A tryptophan on a helix, with leucines on a nearby strand, marked the site on the bacterial ribonuclease VapC against which a 70-residue minibinder was modelled. Every structure and binding effect here was inferred by computation, not observed.

Target sequence: MIVYLDASALVKRYISEAGSRETERLIERASAVATSVVSRAEVAAGLARAGRLRVISQNDAASALQVFRSQWPDYLRLQVTETLIARADALAWDQGLRGYDAVHLAAAIVWQETIGESVTLATFDRQLWSAGGRIGLTPWPATLA

Starting binder: MFEFFSKKELQEFMDLLFNSDKKDELHEFIKNKKFDKKQKDFFKRMIRNFRKATDQLSEEELQELLKELD

This is the structural model for those sequences.
């Protein structure tokens, strides 16, 4: 199984919340796990926000960020190049996506096209989840509430 | 398929392939690494597919990369 994680899925490894166990199980089953380089900034921002809003303590947010940083090299990290952004531009227009959602979708679909094998798009963002299904990725979770 | 590569090798290949300014580095990566036939066949498929997916790589650039993998 080949998995692409957006930031909404990736962050679930670092904050214990709804979907965290399922996401960890998905990652353990995968033969490859990829994300965009933009996810590094998004996950860091999400952890910082969780600390500021007291969803977790500031110390726990800082510890989670250090764990994330140490694990970052273990992900396949897809670069955001002008070529990729051109695809994201078109996807944002055609699928009605916000900028970062379009970048994730472009990264996932260009990666699927390049490797020639089905990619599971792991996201808890409904707009990205739905767009992924429409263009030929396999969205995960199978049902998004 | 991903069992054929170290994570580091796959990461470096993807970085070089996706970056249009790094064609010379991609050639050097291919030349200097001693990939086996299965790895070379996989890279050839990825290069062809990348060109289709992105309209990057001229026909000349494609044939040069494929020749390096023969």
């Amino acid at each position: 199984m080949i998995v692409y994680l957006d930031a909404s899925a990736l962050v679930k490894r670092y904050i214990s919340e709804a979907g965290s166990r399922e996401t960890e199980r998905l990652i353990e089953r995968a033969s490859a796990v990829a994300t965009s380089v933009v996810s590094r900034a998004e996950v860091a921002a999400g952890l910082a926000r969780a600390g500021r809003l007291r969803v977790i303590s500031q110390n726990d947010a800082a510890s989670a960020l250090q764990v994330f940083r140490s694990q970052w090299p273990d992900y396949l990290r897809l670069q955001v190049t002008e070529t990729l952004i051109a695809r994201a531009d078109a996807l944002a227009w055609d699928q009605g996506l916000r900028g970062y959602d379009a970048v994730h979708l472009a990264a996932a679909i260009v990666w699927q096209e390049t490797i020639g094998e089905s990619v599971t798009l792991a996201t808890f963002d409904r707009q990205l989840w739905s767009a992924g299904g429409r263009i030929g990725l396999t969205p995960w979770p199978a049902t998004l509430a | 398929m991903f069992e054929f590569f170290s994570k580091k090798e796959l990461q470096e290949f993807m970085d070089l392939l996706f970056n249009s300014d790094k064609k010379d580095e991609l050639h050097e990566f291919i030349k200097n690494k001693k990939f086996d036939k299965k790895q070379k066949d996989f890279f050839k498929r990825m290069i062809r597919n990348f060109r289709k997916a992105t309209d990057q790589l001229s026909e000349e650039e494609l044939q040069e990369l494929l020749k390096e993998l023969d």

Mutated positions belong to the binder, and the residues they touch belong to the target. Each step was built on the baseline, the best design up to that point.

Step 1 made M14D in helix 1 and R45E in helix 3. M14 had grazed L76, L78, W111 and T114, and R45 had grazed T114. Versus the baseline, the pair was predicted to bind far worse. D14 barely reached L78 and W111, while E45 stayed marginal. A carboxylate is costly to strip of water, so it probably suited this greasy patch poorly.

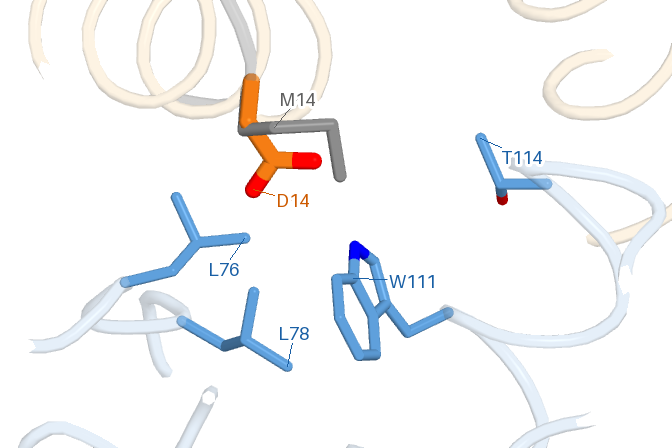
M14D beside target L76, L78, W111 and T114, with the old side chain gray, the new one orange and target residues blue. Each close-up shows one of several predicted models, with close polar atoms joined by dashes; the discussion ignores those that don't recur across predictions.

Step 2 combined K7Y, F18T, N19Q and M46L. K7 had hydrogen-bonded to the D74 backbone, F18 had packed on V110, N19 had brushed T81, and M46 had rested on T114 and I115. The set was predicted to reduce affinity. Y7 lay against A32, D74 and Y75 and bonded to the V33 backbone, but T18 lost V110, L46 lost I115 and Q19 had no steady partner. The lost nonpolar packing may have outweighed the tyrosine's gains.

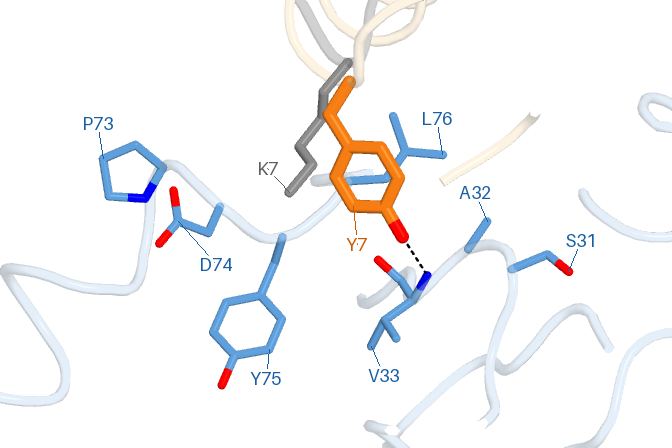
K7Y near target A32, V33, D74 and Y75.

Step 3 made F2A, Q11F, M14L and F18L. F2 had covered I2, A32 and I115, and Q11 had packed on L76 and R77, bonding to the latter's backbone. M14 was loosely engaged, and F18 sat on V110. Introducing these mutations increased predicted affinity, and all were carried into the baseline.

The pose shifted. F11 packed on D74 and L76, L14 settled against L76, W111 and I115, and L18 met L76, while A2 only brushed S31. Binder K7 now bonded to the E28 and A30 backbones, and binder N49 to that of E113. Gathering hydrophobic side chains around L76 plausibly helped, though no single mutation could be credited.

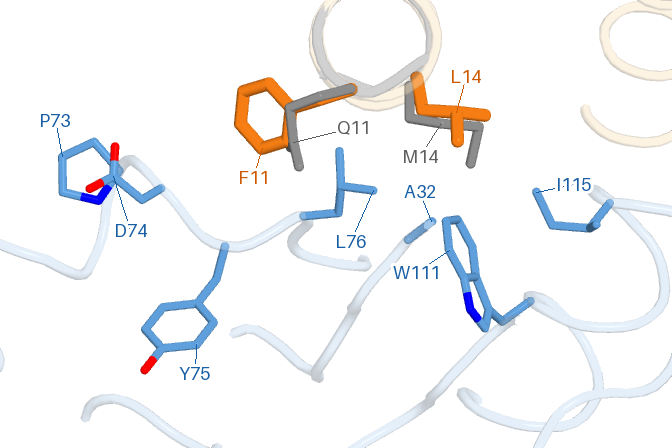
Q11F and M14L near target D74, L76, W111 and I115, with the old binder laid onto the new pose.

Step 4 tried F11M and F50Y, where the rings had packed on D74 and L76, and on T114, respectively. The variant was modelled to bind worse than the baseline. M11 kept L76 but traded D74 for A32, and Y50 stayed on T114. A flexible methionine may have covered the surface less well than a flat ring, or the added hydroxyl may have been unwelcome.

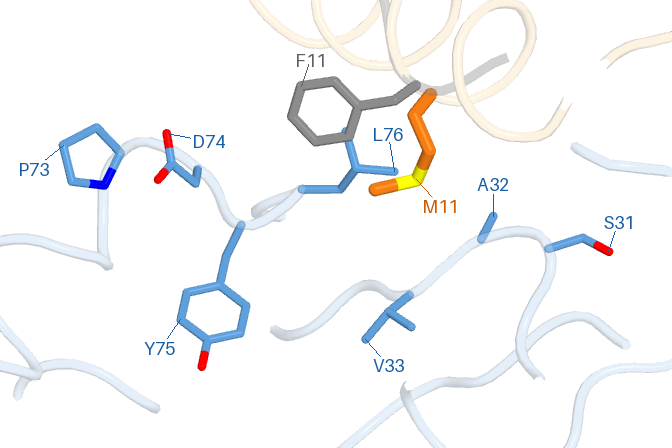
F11M near target A32, D74 and L76.

Step 5 paired M1W with K7E. The N-terminal M1 had packed on I2, I115 and E117, and K7 had leaned on S31 while making its backbone bonds. The pair was predicted to reduce affinity sharply. W1 kept the methionine's partners and added A32, but E7 barely touched S31. Lysine can donate hydrogen bonds to backbone carbonyls and glutamate cannot, a likely part of the loss.

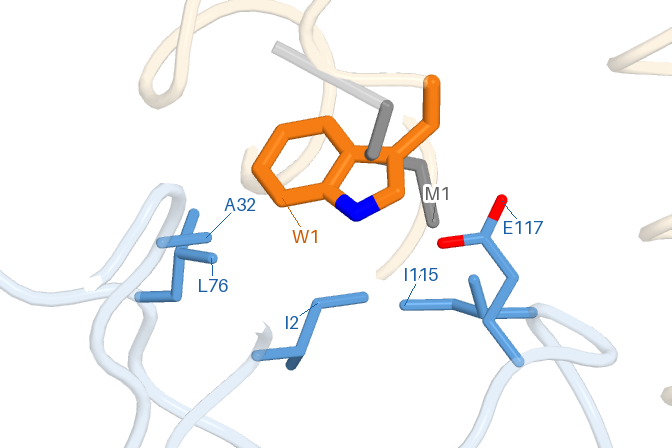
M1W near target I2, A32, I115 and E117, with the old binder laid onto the new pose.

Step 6 made M1Y and F50S, replacing the methionine on I2, I115 and E117 and the ring on T114. Introducing them greatly decreased computed affinity. Y1 bonded to the I115 backbone but left I2, and S50 hardly reached T114. The small serine probably left uncovered a surface that the ring had buried.

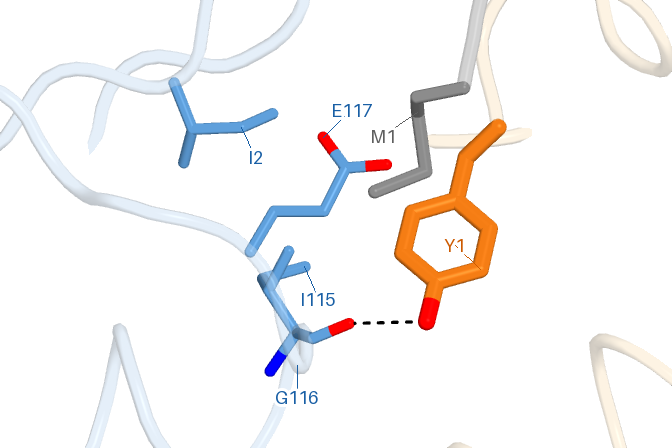
M1Y near target I2, I115 and E117.

Step 7 tried L14I and A53N. L14 had been seated against L76, W111 and I115, while A53 in helix 3 had skimmed T83, R87, V110, E113 and T114. Versus the baseline, predicted binding was far worse. The model could not place the binder reliably, so no new contacts could be read. Isoleucine's branch near the backbone may have fitted badly, or asparagine may have crowded helix 3.

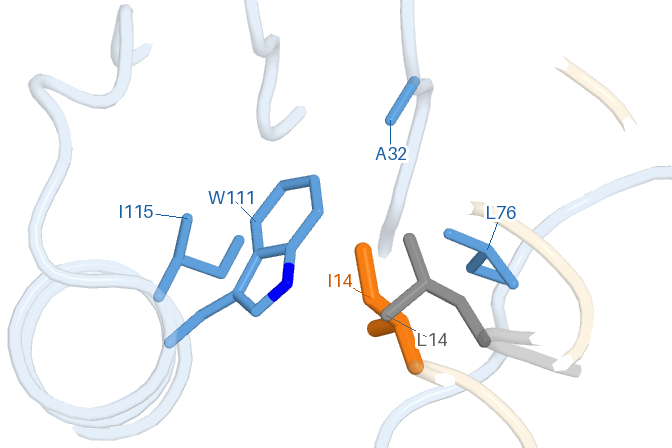
L14I near target L76, W111 and I115.

Step 8 combined A2S, D15S, L18A and M46H. A2 had brushed S31, D15 had formed a salt bridge with R77, L18 had packed on L76, and M46 on I115. The set was expected to reduce affinity substantially. S2 had no steady partner, S15 lost the salt bridge, A18 touched W111, and H46 added a bond to the I115 backbone. Giving up both a charge pair and leucine's bulk probably cost more than that bond returned.

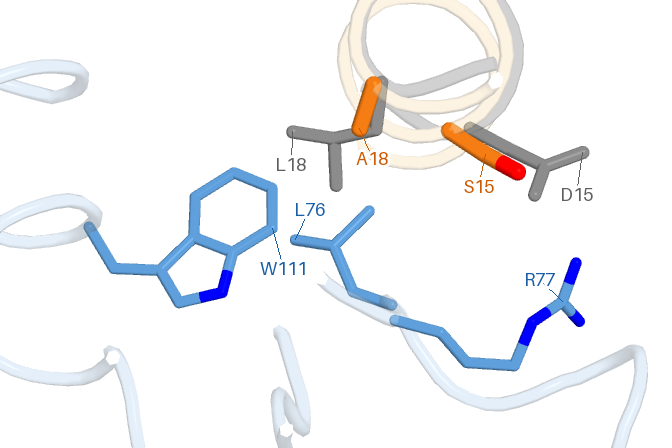
L18A and D15S near target L76, R77 and W111.

Step 9 made L14Y, D15N, L18V and Q56F. Both leucines had packed on L76, D15 had paired with R77, and Q56 had grazed Q79 and T81. Introducing the set markedly decreased predicted affinity. In a shifted pose, Y14 lay on L78, W111 and T114, N15 bonded to the R77 backbone, V18 barely met T81, and F56 packed on T83. Binder K7 lost its backbone bonds, suggesting that the larger ring at 14 may have displaced helix 1.

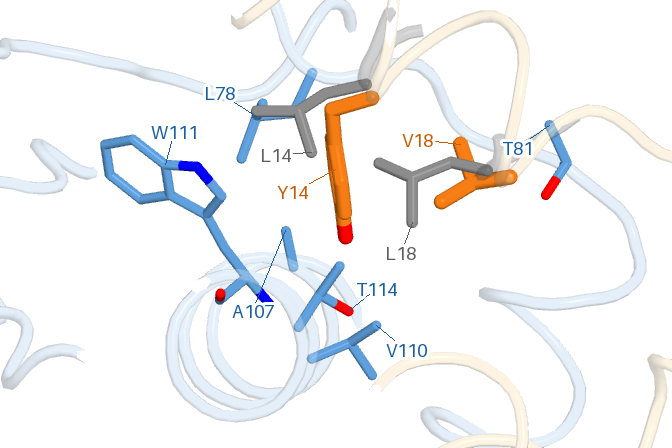
L14Y and L18V near target L78, T81, W111 and T114, with the old binder laid onto the new pose.

Step 10 paired K7S with F11L. K7 had bonded to the E28 and A30 backbones, and F11 had covered D74 and L76. The variant was predicted to bind far worse than the baseline. S7 only brushed S31, and L11 packed on A32 and L76. Serine was presumably too short to replace the lysine, and leucine offered less surface than the ring.

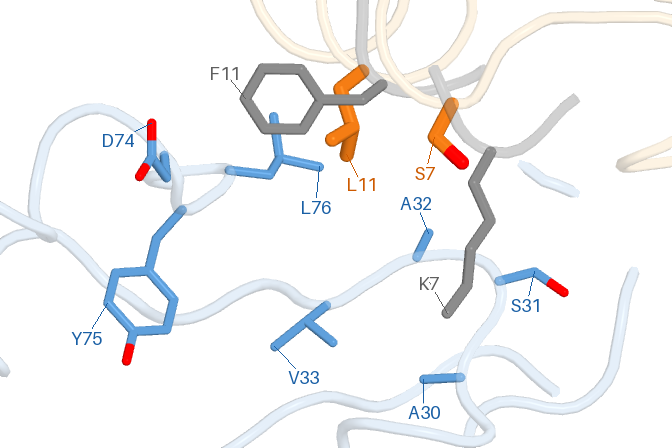
F11L and K7S near target A30, S31, A32, D74 and L76.

Step 11 combined A2L, K7L, F11Y and L18M. A2 had been marginal, K7 had held its backbone bonds, and F11 and L18 had shared L76. These mutations were predicted to reduce affinity heavily. L2 gained I2, L7 packed on S31, Y11 kept L76 without D74, and M18 moved to L78. Extra hydrophobic contact apparently did not make up for the lysine's bonds and the altered fit at 11.

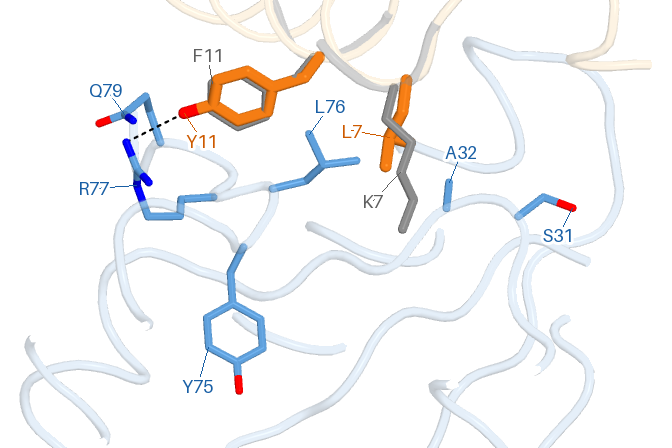
F11Y and K7L near target S31, A32, Y75 and L76, with the old binder laid onto the new pose.

Step 12 made F50H and Q56H, where F50 had packed on T114 and Q56 had barely met Q79 and T81. Introducing the histidines steeply decreased computed affinity. No dependable pose emerged to explain it. As with tyrosine and serine, a more polar residue at 50 accompanied a loss, hinting at a need for a nonpolar ring.

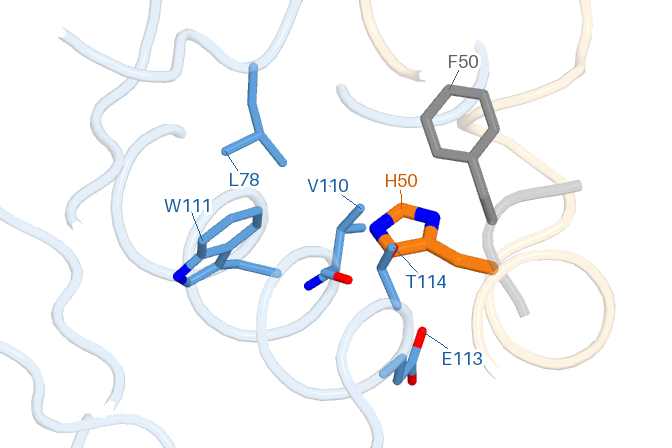
F50H near target V110, W111 and T114, with the variant laid onto the earlier pose.

Step 13 tried F11Y and N49Q. F11 had lain on D74 and L76, and N49 had packed on T114 and bonded to the E113 and T114 backbones. Versus the baseline, modelled binding was far worse. The binder's placement was uncertain, leaving the cause open. Both changes were small, so the hydroxyl or the longer amide may have upset a close fit.

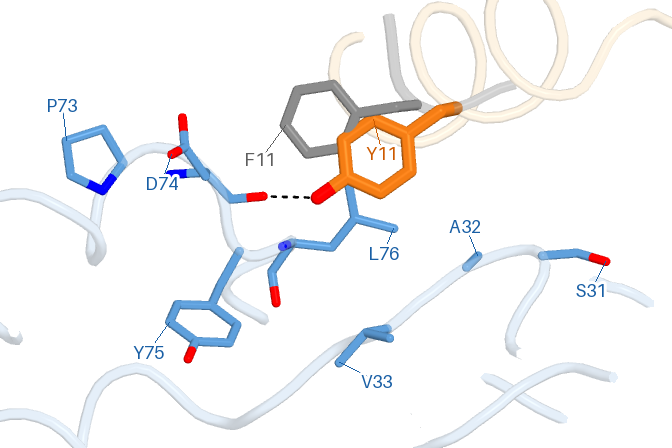
F11Y near target D74, Y75 and L76.

Step 14 combined M1Q, L14Q, D21N and A53I. M1 and L14 had packed on either side's hydrophobic partners, sharing I115, whereas D21 had no steady contact and A53 only slight ones. The set was predicted to reduce affinity greatly. Q1 barely touched E117, Q14 bonded to W111 but lost I115, N21 stayed free, and I53 packed on V110 and E113. Polar amides were probably poor substitutes around I115, even with a new hydrogen bond.

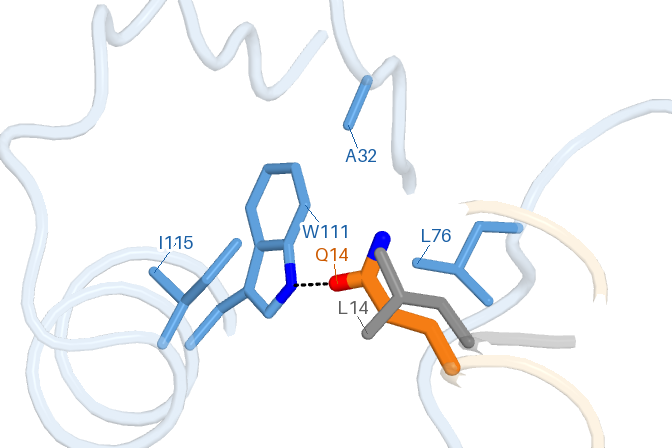
L14Q near target L76, W111 and I115.

Step 15 made L18I and S20P. L18 had packed on L76, and S20, in the loop after helix 1, had lacked a steady partner. Introducing the pair increased predicted affinity, and both joined the baseline. I18 packed on R77, L78 and W111, and P20 on Q79. Isoleucine seemed to fit between the strand and the tryptophan, and proline may have stiffened the loop, but their contributions were not separated.

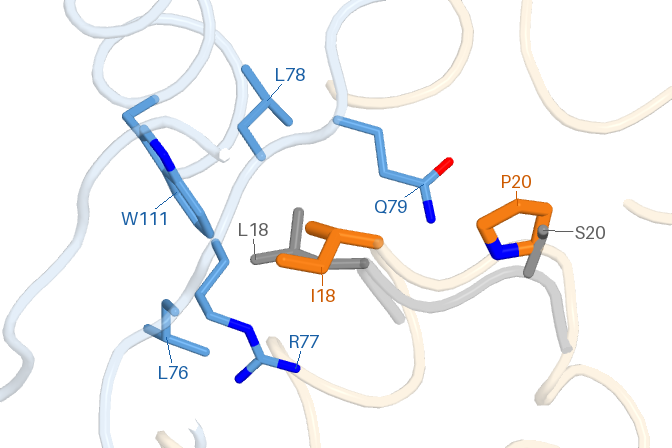
L18I and S20P near target R77, L78, Q79 and W111.

Step 16 combined A2N, K7N, F11M and D55S. A2 had brushed S31 and D55 had brushed T83, K7 still held the E28 and A30 backbones, and F11 now covered D74, Y75 and L76. The variant was predicted to bind worse than the baseline. N2 bonded to S31, N7 merely packed there, M11 lay on A32 and L76, and S55 stayed marginal. Losing the lysine's reach and the ring's breadth was again a likely cost.

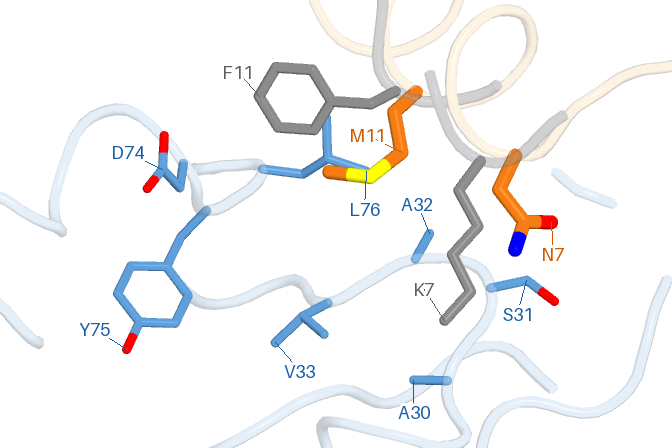
F11M and K7N near target A30, S31, A32, D74 and L76.

Step 17 paired M1A with L14F. M1 had packed on I115 and E117, and L14 on L76, W111 and I115. The pair was expected to reduce affinity sharply. A1 barely reached E117, and the pose shifted, with F14 on L78, V110, W111 and T114. This resembled the earlier move of Y14, suggesting that an aromatic ring could not occupy the leucine's place.

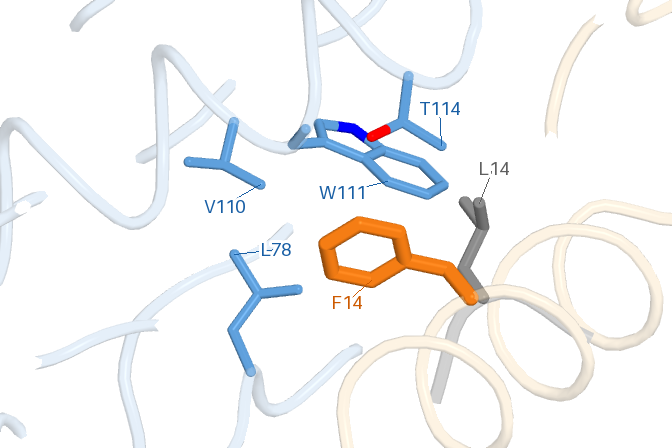
L14F near target L78, V110, W111 and T114, with the old binder laid onto the new pose.

Step 18 made L10I, F11I, L14Y and D15K along helix 1. L10 had packed on S31, F11 and L14 had flanked L76, and D15 now only grazed L76 and R77. Introducing them greatly decreased predicted affinity. The complex was too uncertain for contacts to be read. Reshaping the central hydrophobic face, while putting a positive charge near R77, may have been responsible.

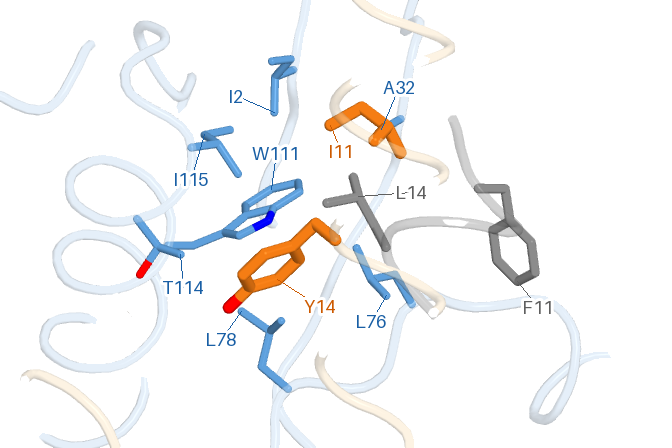
L14Y and F11I near target L76, L78, W111 and I115.

Step 19 tried N49Y and D55E. N49 had bonded to the E113 and T114 backbones, while D55 had hardly touched T83. Versus the baseline, computed binding was far worse. No trustworthy pose was found. Together with the N49Q variant, this suggested that the short amide suited the end of the target's helix, although neither mutation was tested alone.

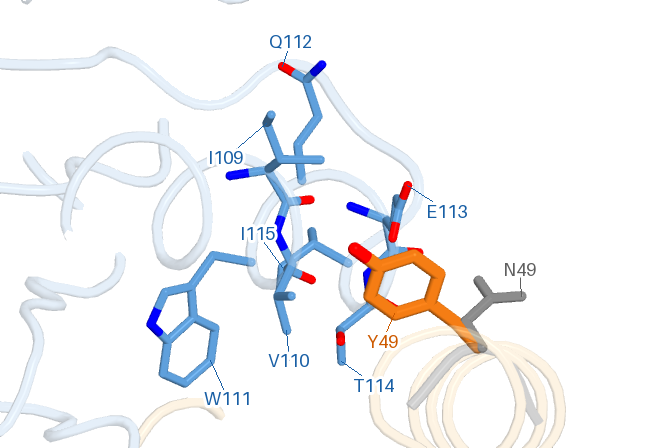
N49Y near target E113, T114 and I115, with the variant laid onto the earlier pose.

The best design was that of step 15, carrying F2A, Q11F, M14L, F18I and S20P relative to the start. It was predicted to bind far better than the starting binder, with a confidently modelled interface.

Final binder: MAEFFSKKELFEFLDLLINPDKKDELHEFIKNKKFDKKQKDFFKRMIRNFRKATDQLSEEELQELLKELD

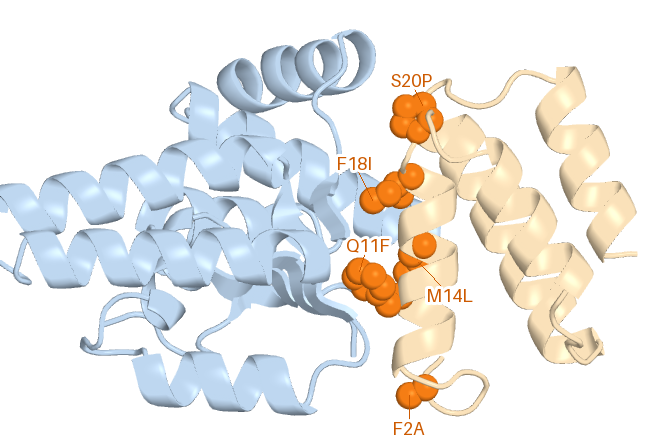
The final complex, with the target pale blue, the binder pale orange and side chains that differ from the start as orange spheres.

The predictions favored a closely fitted hydrophobic face on binder helix 1: phenylalanine at 11 over target D74, Y75 and L76, leucine at 14 against L76, W111 and I115, and isoleucine at 18 against R77, L78 and W111, followed by proline at 20 on Q79. Around it, they favored lysine at 7 and asparagine at 49 for hydrogen bonds to the target's backbone, methionines at 1 and 46 on I115, and phenylalanine at 50 on T114.

They disfavored polar, aromatic or beta-branched residues at 14, more polar residues at 50, and the replacements tried at 1, 7, 11 and 49. Because mutations always came in groups, these preferences were inferences from recurring patterns, and new contacts seldom appeared to repay the loss of well-fitted ones.